# Minibinder mutants against ribosomal protein uL11m

The target was large ribosomal subunit protein uL11m from Mesangiospermae.

Target sequence: MATLKEILTRRPVSATIRLTVPAGGARPAPPVGPALGQYRLNLMAFCKDFNARTQKYKPDTPMAVTITAFKDNTFEFTVKSPSVTWYLKKAAGIESGSSRPGHVVASTLSVKHIYEIAKVKQSDPYCQYMPLESICKSIIGTANSMGIKVLNELE

Starting binder sequence: SEEIIDKMLRLIEKNPEKFEFMLDLFLELVARNPGGPKDFREGLSPEQRRRLFSFMAREGEKQGLTEEEVEEMLEVFIEMLQ

Predicted complex (target, then binder):
Amino acid sequence: MATLKEILTRRPVSATIRLTVPAGGARPAPPVGPALGQYRLNLMAFCKDFNARTQKYKPDTPMAVTITAFKDNTFEFTVKSPSVTWYLKKAAGIESGSSRPGHVVASTLSVKHIYEIAKVKQSDPYCQYMPLESICKSIIGTANSMGIKVLNELE
Amino acid sequence: SEEIIDKMLRLIEKNPEKFEFMLDLFLELVARNPGGPKDFREGLSPEQRRRLFSFMAREGEKQGLTEEEVEEMLEVFIEMLQ
């Protein structure tokens, strides 16, 4: 059965693998090693290329990787900036709330922060076609779903 | 429109990570389309839309999404290209 990816690339696909890999930190160890080894992909080639592509990011930034493995044991991959939820948690300081047991705090962010996140996401592969306003609207929706209040200005 | 924005917000509230996953998939399809986003903005033929929906519904099922949710997501994603 042909996937849409197989149709678009004209190459039979054996697997699509989605991983989170720290920037500059791809190694032939879990989770990358077993994931690629399962499909007999060239693990060292992936690690070398991924680490080279992610040099510009802060070390340990969780990069979203999608690997397309083809039946001839070749592969392609894309690297995207961290998830919107990751950026929102970092910007709002939610991940630093471990010292507040049992406390539920509504976090706030300015529209300026949302705009900066949107610019980063717009630079991801394939995202250049998306108007910045549309990206901002989706990020605001995600922020609301996380209990983050978005303000036109810091108050 | 307001209806589309409301639909977007409801889909995101239900599961923002599944929304983002499906959006990423959709944008790759747009980028790989020879006509780029123009074909999606000007309207897909019924056959093109059916193929796109069928593919996205298959991927959405792996994520636990219903066909109705995927149809709504596709509607929203096309509008977001505007």
């Amino acid at each position: 059965m042909a996937t849409l990816k197989e149709i678009l690339t004209r190459r039979p696909v054996s697997a699509t693998i989605r991983l989170t890999v720290p920037a500059g930190g791809a190694r032939p160890a879990p989770p990358v090693g077993p994931a690629l080894g399962q499909y007999r992909l060239n693990l060292m080639a992936f690690c070398k290329d991924f680490n080279a592509r992610t040099q510009k990011y802060k070390p340990d930034t969780p990069m979203a990787v999608t690997i397309t493995a083809f039946k001839d044991n070749t592969f392609e991959f894309t690297v995207k900036s961290p998830s919107v939820t990751w950026y929102l948690k970092k910007a709002a300081g939610i991940e630093s709330g471990s010292s507040r047991p049992g406390h539920v705090v509504a976090s706030t962010l300015s529209v300026k922060h949302i705009y900066e996140i949107a610019k980063v996401k717009q630079s991801d592969p394939y995202c250049q076609y998306m108007p910045l306003e549309s990206i901002c609207k989706s990020i605001i929706g995600t922020a609301n779903s996380m209990g983050i209040k978005v303000l036109n200005e810091l108050e | 429109s307001e209806e589309i924005i409301d639909k977007m917000l409801r889909l995101i509230e239900k599961n923002p990570e599944k929304f983002e996953f499906m959006l990423d998939l959709f944008l790759e399809l747009v980028a790989r389309n020879p006509g780029g986003p123009k074909d999606f903005r000007e309207g897909l033929s019924p056959e093109q839309r059916r193929r796109l929906f069928s593919f996205m519904a298959r991927e959405g099922e792996k994520q636990g999404l219903t066909e109705e949710e995927v149809e709504e997501m596709l509607e929203v994603f096309i509008e977001m290209l505007q």

All structures and effects on binding described here were computed, and none was measured in an experiment.

## Contacts around target Gly141 and Arg18

The first mutant, carrying I12E and F55A, had far lower predicted affinity than the starting binder, which remained the template (the best design so far). Binder Ile12 had rested on target Ser138, Gly141 and Thr142, and binder Phe55 on target Leu4. The mutant could not be placed reliably. A charge against the target helix or the loss of an aromatic ring could each have been responsible.

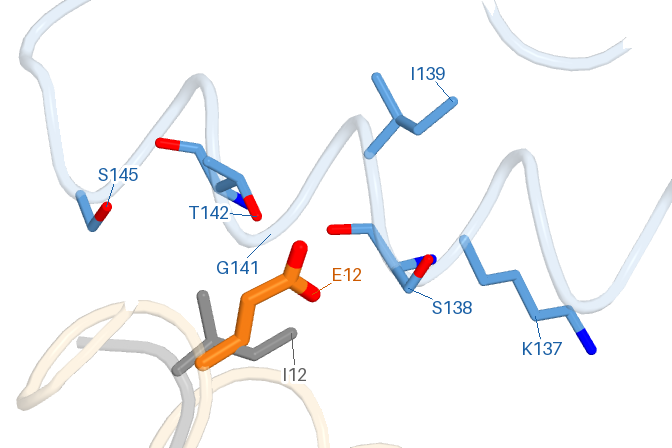
I12E laid onto the template's pose near target Ser138, Gly141 and Thr142, with the old side chain gray, the new one orange and target residues blue. Only one of the repeated predictions is pictured each time, with dashes for its possible hydrogen bonds; the description keeps to bonds found in a majority of the models.

F21Y was predicted to impair binding. Phe21, on binder helix 2, had only grazed Arg18 on a target strand. Adding a hydroxyl left the pose uncertain, a result that this marginal contact did not explain.

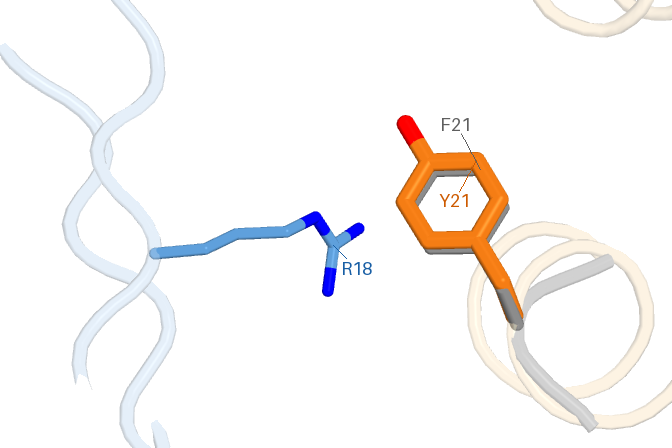
F21Y beside target Arg18.

I12Q was predicted to be harmful, and gave no dependable model of the complex. Glycine leaves room on a helix surface, and binder Ile12 probably covered the space over target Gly141 better than a flexible, polar glutamine could.

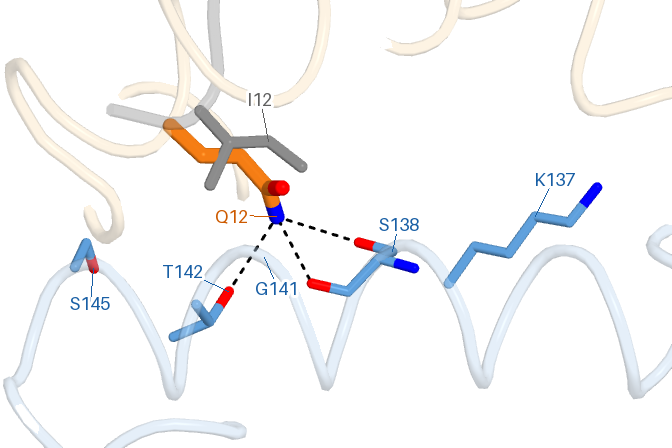
I12Q near target Ser138, Gly141 and Thr142.

Together, F21W, R51K and Q63E were predicted to improve binding, and this mutant became the template. Binder Trp21 lay against target Arg18, and binder Glu63 formed a salt bridge to the same arginine where glutamine had made no lasting contact. Binder position 51 had no steady partner before or after. A broad ring and a carboxylate both suit arginine, but their contributions were not separated.

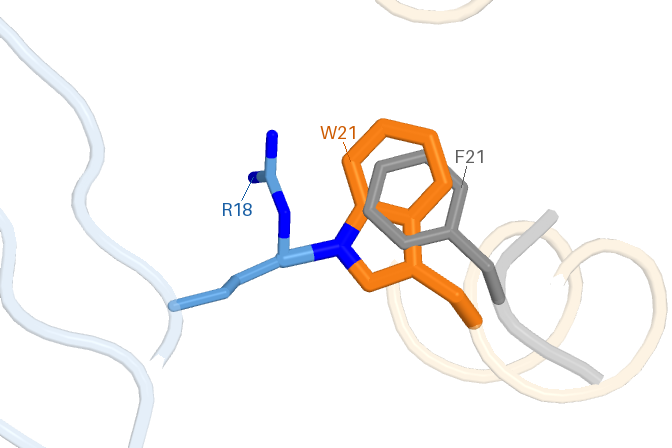
F21W beside target Arg18.

## Binder helices 2 and 5

W21F with R32Q was predicted to be very damaging. Binder Arg32 had touched target Leu8 and hydrogen-bonded to target Tyr126, while binder Trp21 had covered target Arg18. The smaller replacements may have weakened both sites, although there was no reliable pose to confirm this.

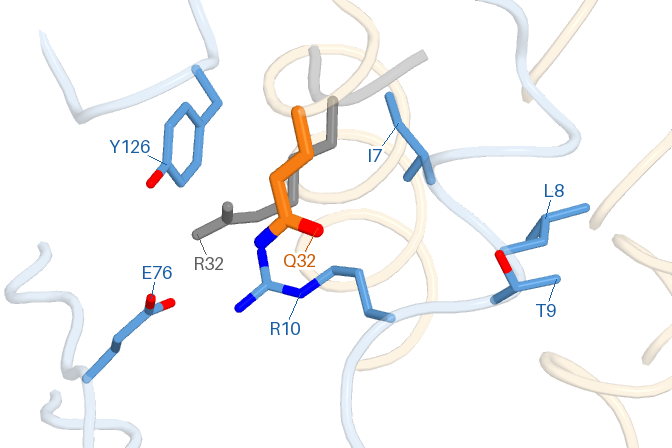
R32Q near target Leu8 and Tyr126.

With L23F and E28L, predicted affinity was much lower and the binder's placement was unclear. Binder Glu28 had paired with target Lys5 and leaned on target Tyr126, and leucine cannot supply that salt bridge. Binder Leu23 had no consistent target contact, so any effect of its enlargement may have been indirect.

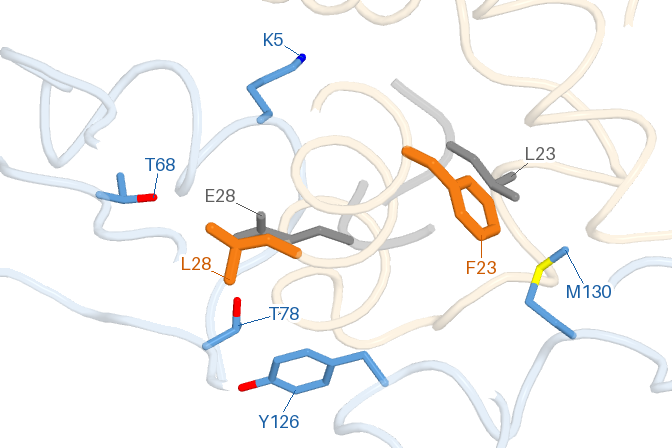
E28L and L23F with target Lys5, Tyr126 and Met130.

The combination of W21F, L27D and R32Q was predicted to impair binding. The binder adopted a different pose in which none of the three positions held a steady contact. Binder Leu27 had nestled against Tyr126, Cys127 and Met130 in a target loop, a largely nonpolar patch probably ill suited to aspartate. The contacts did not explain why the penalty was smaller than for W21F and R32Q alone.

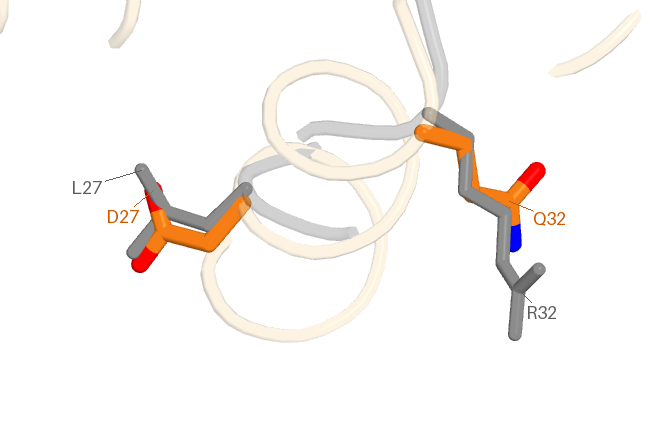
R32Q and L27D, with the template laid onto the mutant's pose and no target residues drawn.

A mutant carrying E20K, D24Q and L29V had far lower predicted affinity and no trustworthy pose. Binder Glu20 had formed a salt bridge with target Lys121 and a hydrogen bond to the backbone of target Val84. Binder Asp24 had paired with target Lys80, and binder Leu29 had touched target Leu4. Reversing one charge and removing another opposite two lysines was a likely cause, though the shorter valine may have contributed.

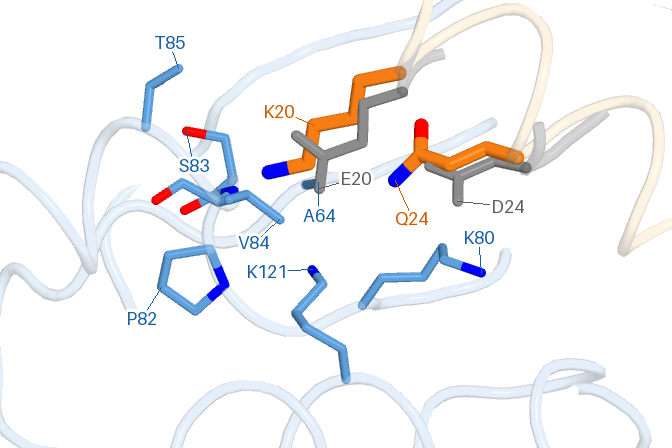
E20K and D24Q laid onto the template's pose near target Lys80, Val84 and Lys121.

M80Q alone was predicted to be very harmful. Met80, on binder helix 5, had lain against target Met130 and Ser134, with a backbone hydrogen bond to the serine. The mutant's pose was uncertain. Because glutamine is close to methionine in size, the result suggested a need for nonpolar character here.

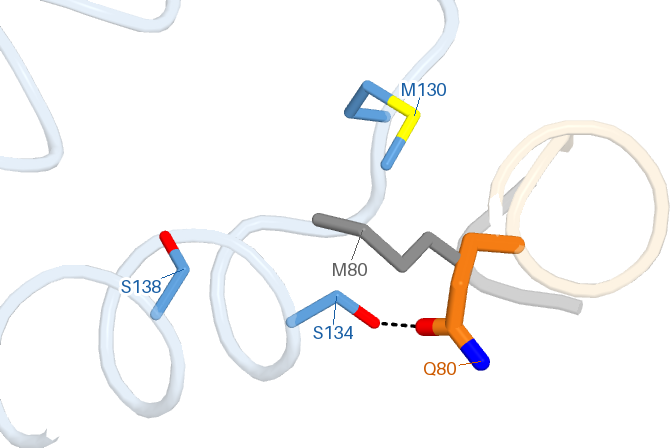
M80Q near target Met130, Ser134 and Ser138.

## The target's strands and N-terminal helix

W21Y was predicted to be advantageous and was carried forward. Binder Tyr21 kept the packing against target Arg18 and added a hydrogen bond to it. Elsewhere, binder Ala31 reached target Tyr129, while binder Leu29 left target Leu4. Tyrosine had been unfavorable in the starting binder, so its value seemed to depend on context, perhaps on binder Glu63 engaging the same arginine.

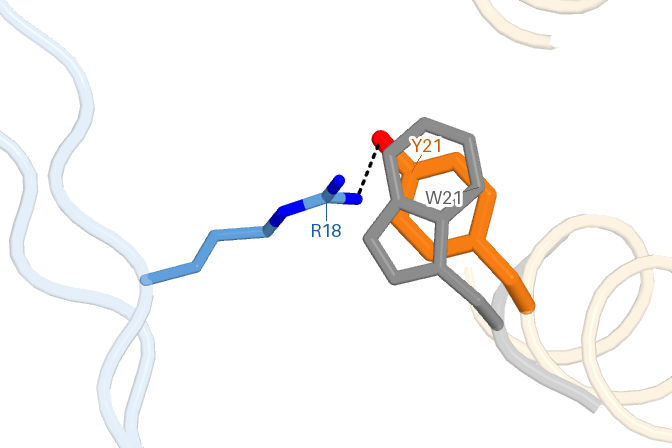
W21Y beside target Arg18.

L9R with D24E was predicted to impair binding severely. Binder Glu24 preserved the salt bridge to target Lys80, whereas binder Arg9 lost leucine's faint contact with target Gly141. Target Tyr129 gained binder Val30 as a neighbor but lost its backbone hydrogen bond with binder Arg41, and binder Phe55 parted from target Ile7. These modest shifts did not readily account for so large a penalty.

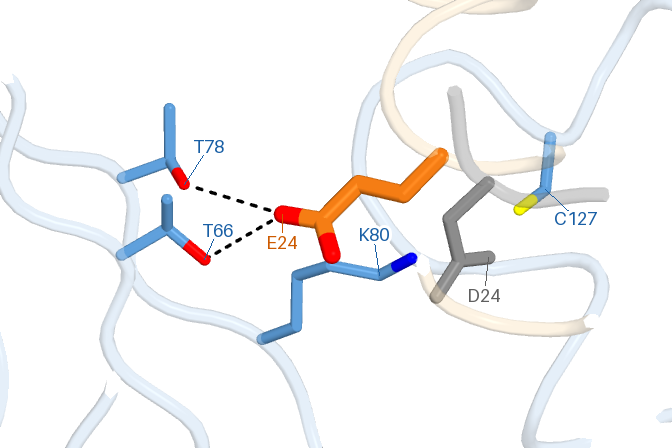
D24E near target Thr78, Lys80 and Cys127.

For M8Y, L27F and F55L together, predicted affinity was far lower, and no convincing complex emerged. Binder Met8 had rested on target Lys137 and Ser138, binder Leu27 on the target's Tyr126 loop, and binder Phe55 on target Leu4 and Ile7. Rigid rings may have crowded the first two sites, but no mutation was tested alone.

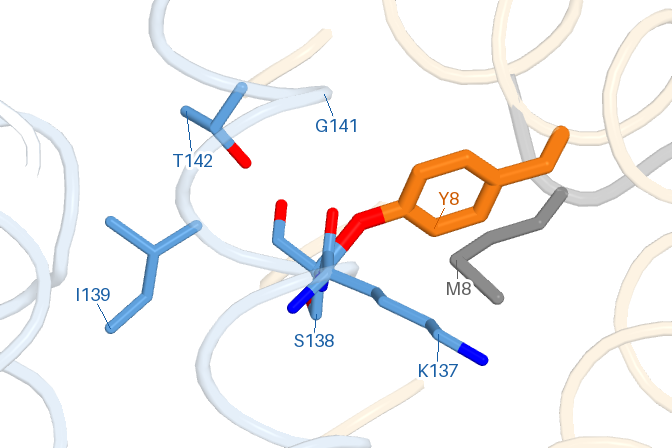
M8Y near target Lys137, Ser138 and Gly141.

Y21F with F55E was predicted to be helpful, and both entered the template. Binder Phe21 only brushed target Arg18, without tyrosine's hydrogen bond, and binder Glu55 gave up phenylalanine's packing on target Leu4 and Ile7. Binder Glu28 also lost target Lys5 and Leu8, and binder Arg41 lost its bond to target Tyr129. Although binder Leu81 gained contact with target Met130, the contacts offered little explanation for the improvement.

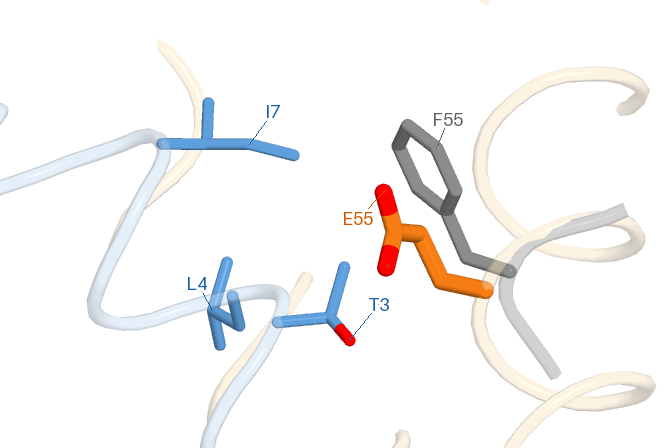
F55E near target Thr3, Leu4 and Ile7.

N33S and K51R gave higher predicted affinity, making this mutant the template. Neither binder position, 33 in a loop or 51 on helix 4, engaged the target consistently before or after. The salt bridge between binder Glu28 and target Lys5 returned, suggesting an indirect effect.

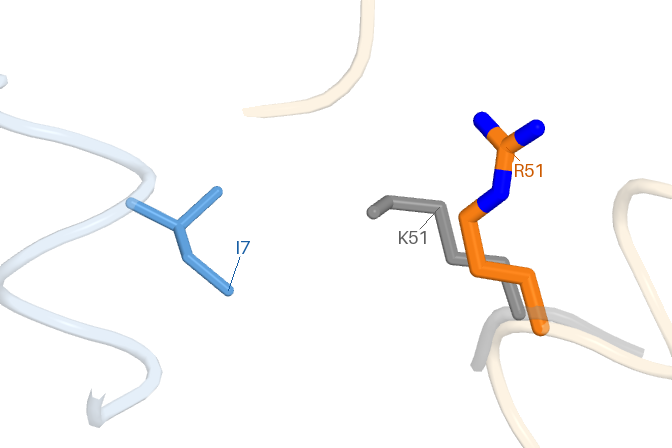
K51R near target Ile7.

## Target Lys121 and the Tyr129 loop

E20R was predicted to be highly damaging, and left the binding geometry unresolved. Binder Glu20 had sat against target Ser83 and Val84, bonding to the Val84 backbone and pairing with target Lys121. Arginine would put a positive charge beside that lysine, a likely conflict shared with the earlier mutant containing E20K.

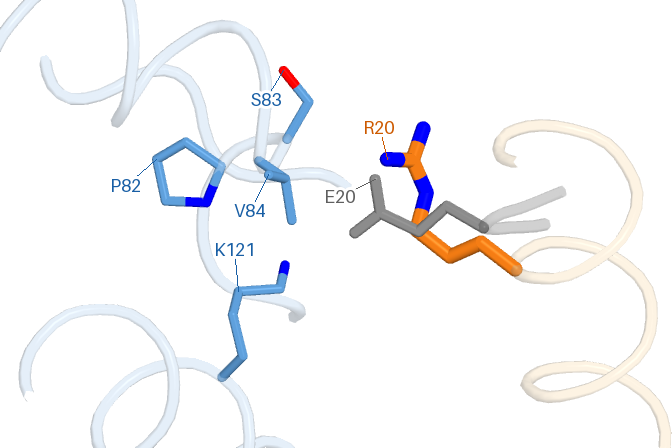
E20R near target Ser83, Val84 and Lys121.

E55Y with L81T had much lower predicted affinity. Binder Glu55 touched target Leu4 in this template, and tyrosine reached target Ile7 as well. Binder Leu81 had packed against target Tyr129 and Met130, which threonine only skimmed. Binder Leu27 lost target Tyr126, while binder Glu13, Leu23 and Leu29 gained target Ser145, Met130 and Leu8, respectively. Looser packing on the loop may have outweighed those additions.

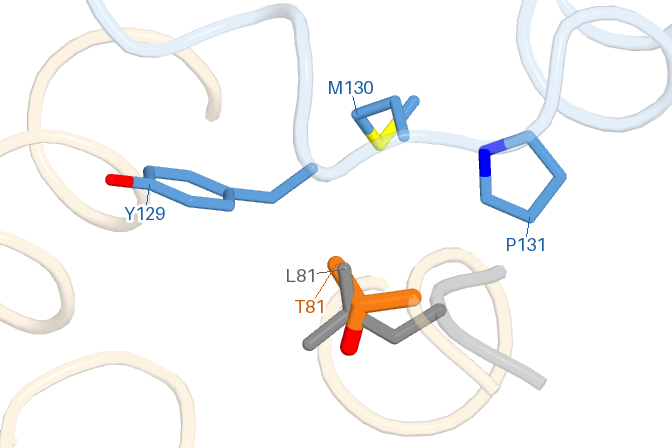
L81T near target Tyr129, Met130 and Pro131.

E17D, L29R and L81V were predicted to be tolerated as a set, with about the same result as the template, which was retained. Binder Asp17 kept glutamate's hydrogen bond to target Thr85, binder Arg29 lost leucine's contact with target Leu4, and binder Val81 only grazed the Tyr129 loop. Binder Pro16 and Leu23 gained target Thr142 and Met130, while binder Ile12 and Glu28 lost target Gly141 and Lys5, respectively. Close packing at binder position 81 thus appeared dispensable here, cautioning against blaming L81T alone for the previous result.

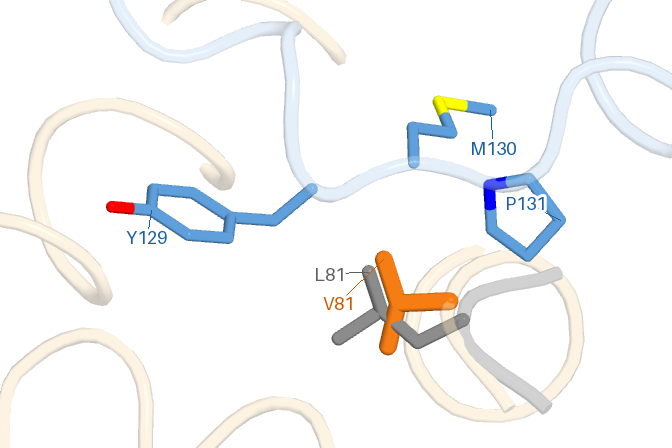
L81V near target Tyr129, Met130 and Pro131.

## The whole interface

The best design was the template produced by N33S and K51R, with far higher predicted affinity than the starting binder. Positions 21 and 51 had returned to their original residues, leaving N33S, F55E and Q63E as the net mutations.

Final binder sequence: SEEIIDKMLRLIEKNPEKFEFMLDLFLELVARSPGGPKDFREGLSPEQRRRLFSEMAREGEKEGLTEEEVEEMLEVFIEMLQ

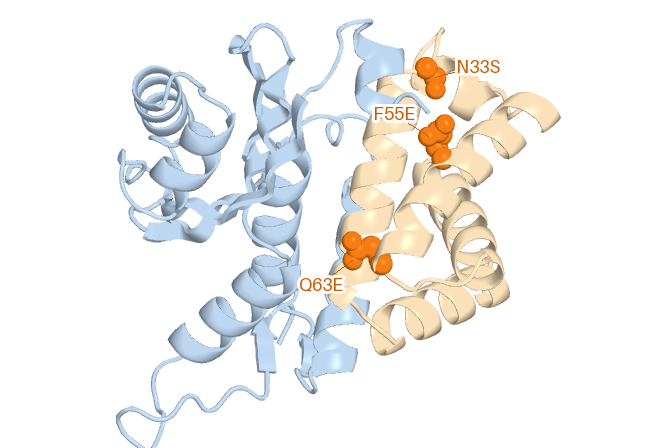
The final complex, with the target pale blue, the binder pale orange and side chains that differ from the start as orange spheres.

The predictions favored nonpolar side chains at binder positions 12 and 80, against target Gly141 and Met130, and an acid at binder position 20, facing target Lys121. Single mutations supported each of these. Combined mutations gave less direct support for binder Met8 on the target's Ser138 helix, Leu27 on its Tyr126 loop, Asp24 and Glu28 opposite its Lys80 and Lys5, and Arg32 against its Leu8 and Tyr126. Binder Glu63 arrived in a favorable combination, while the preferred ring at binder position 21 depended on context.

The predictions disfavored polar replacements at binder positions 12 and 80 and positive charge at 20. Less certainly, they also argued against aromatic rings at 8 and 27, removing the acids at 24 and 28, and shortening Arg32.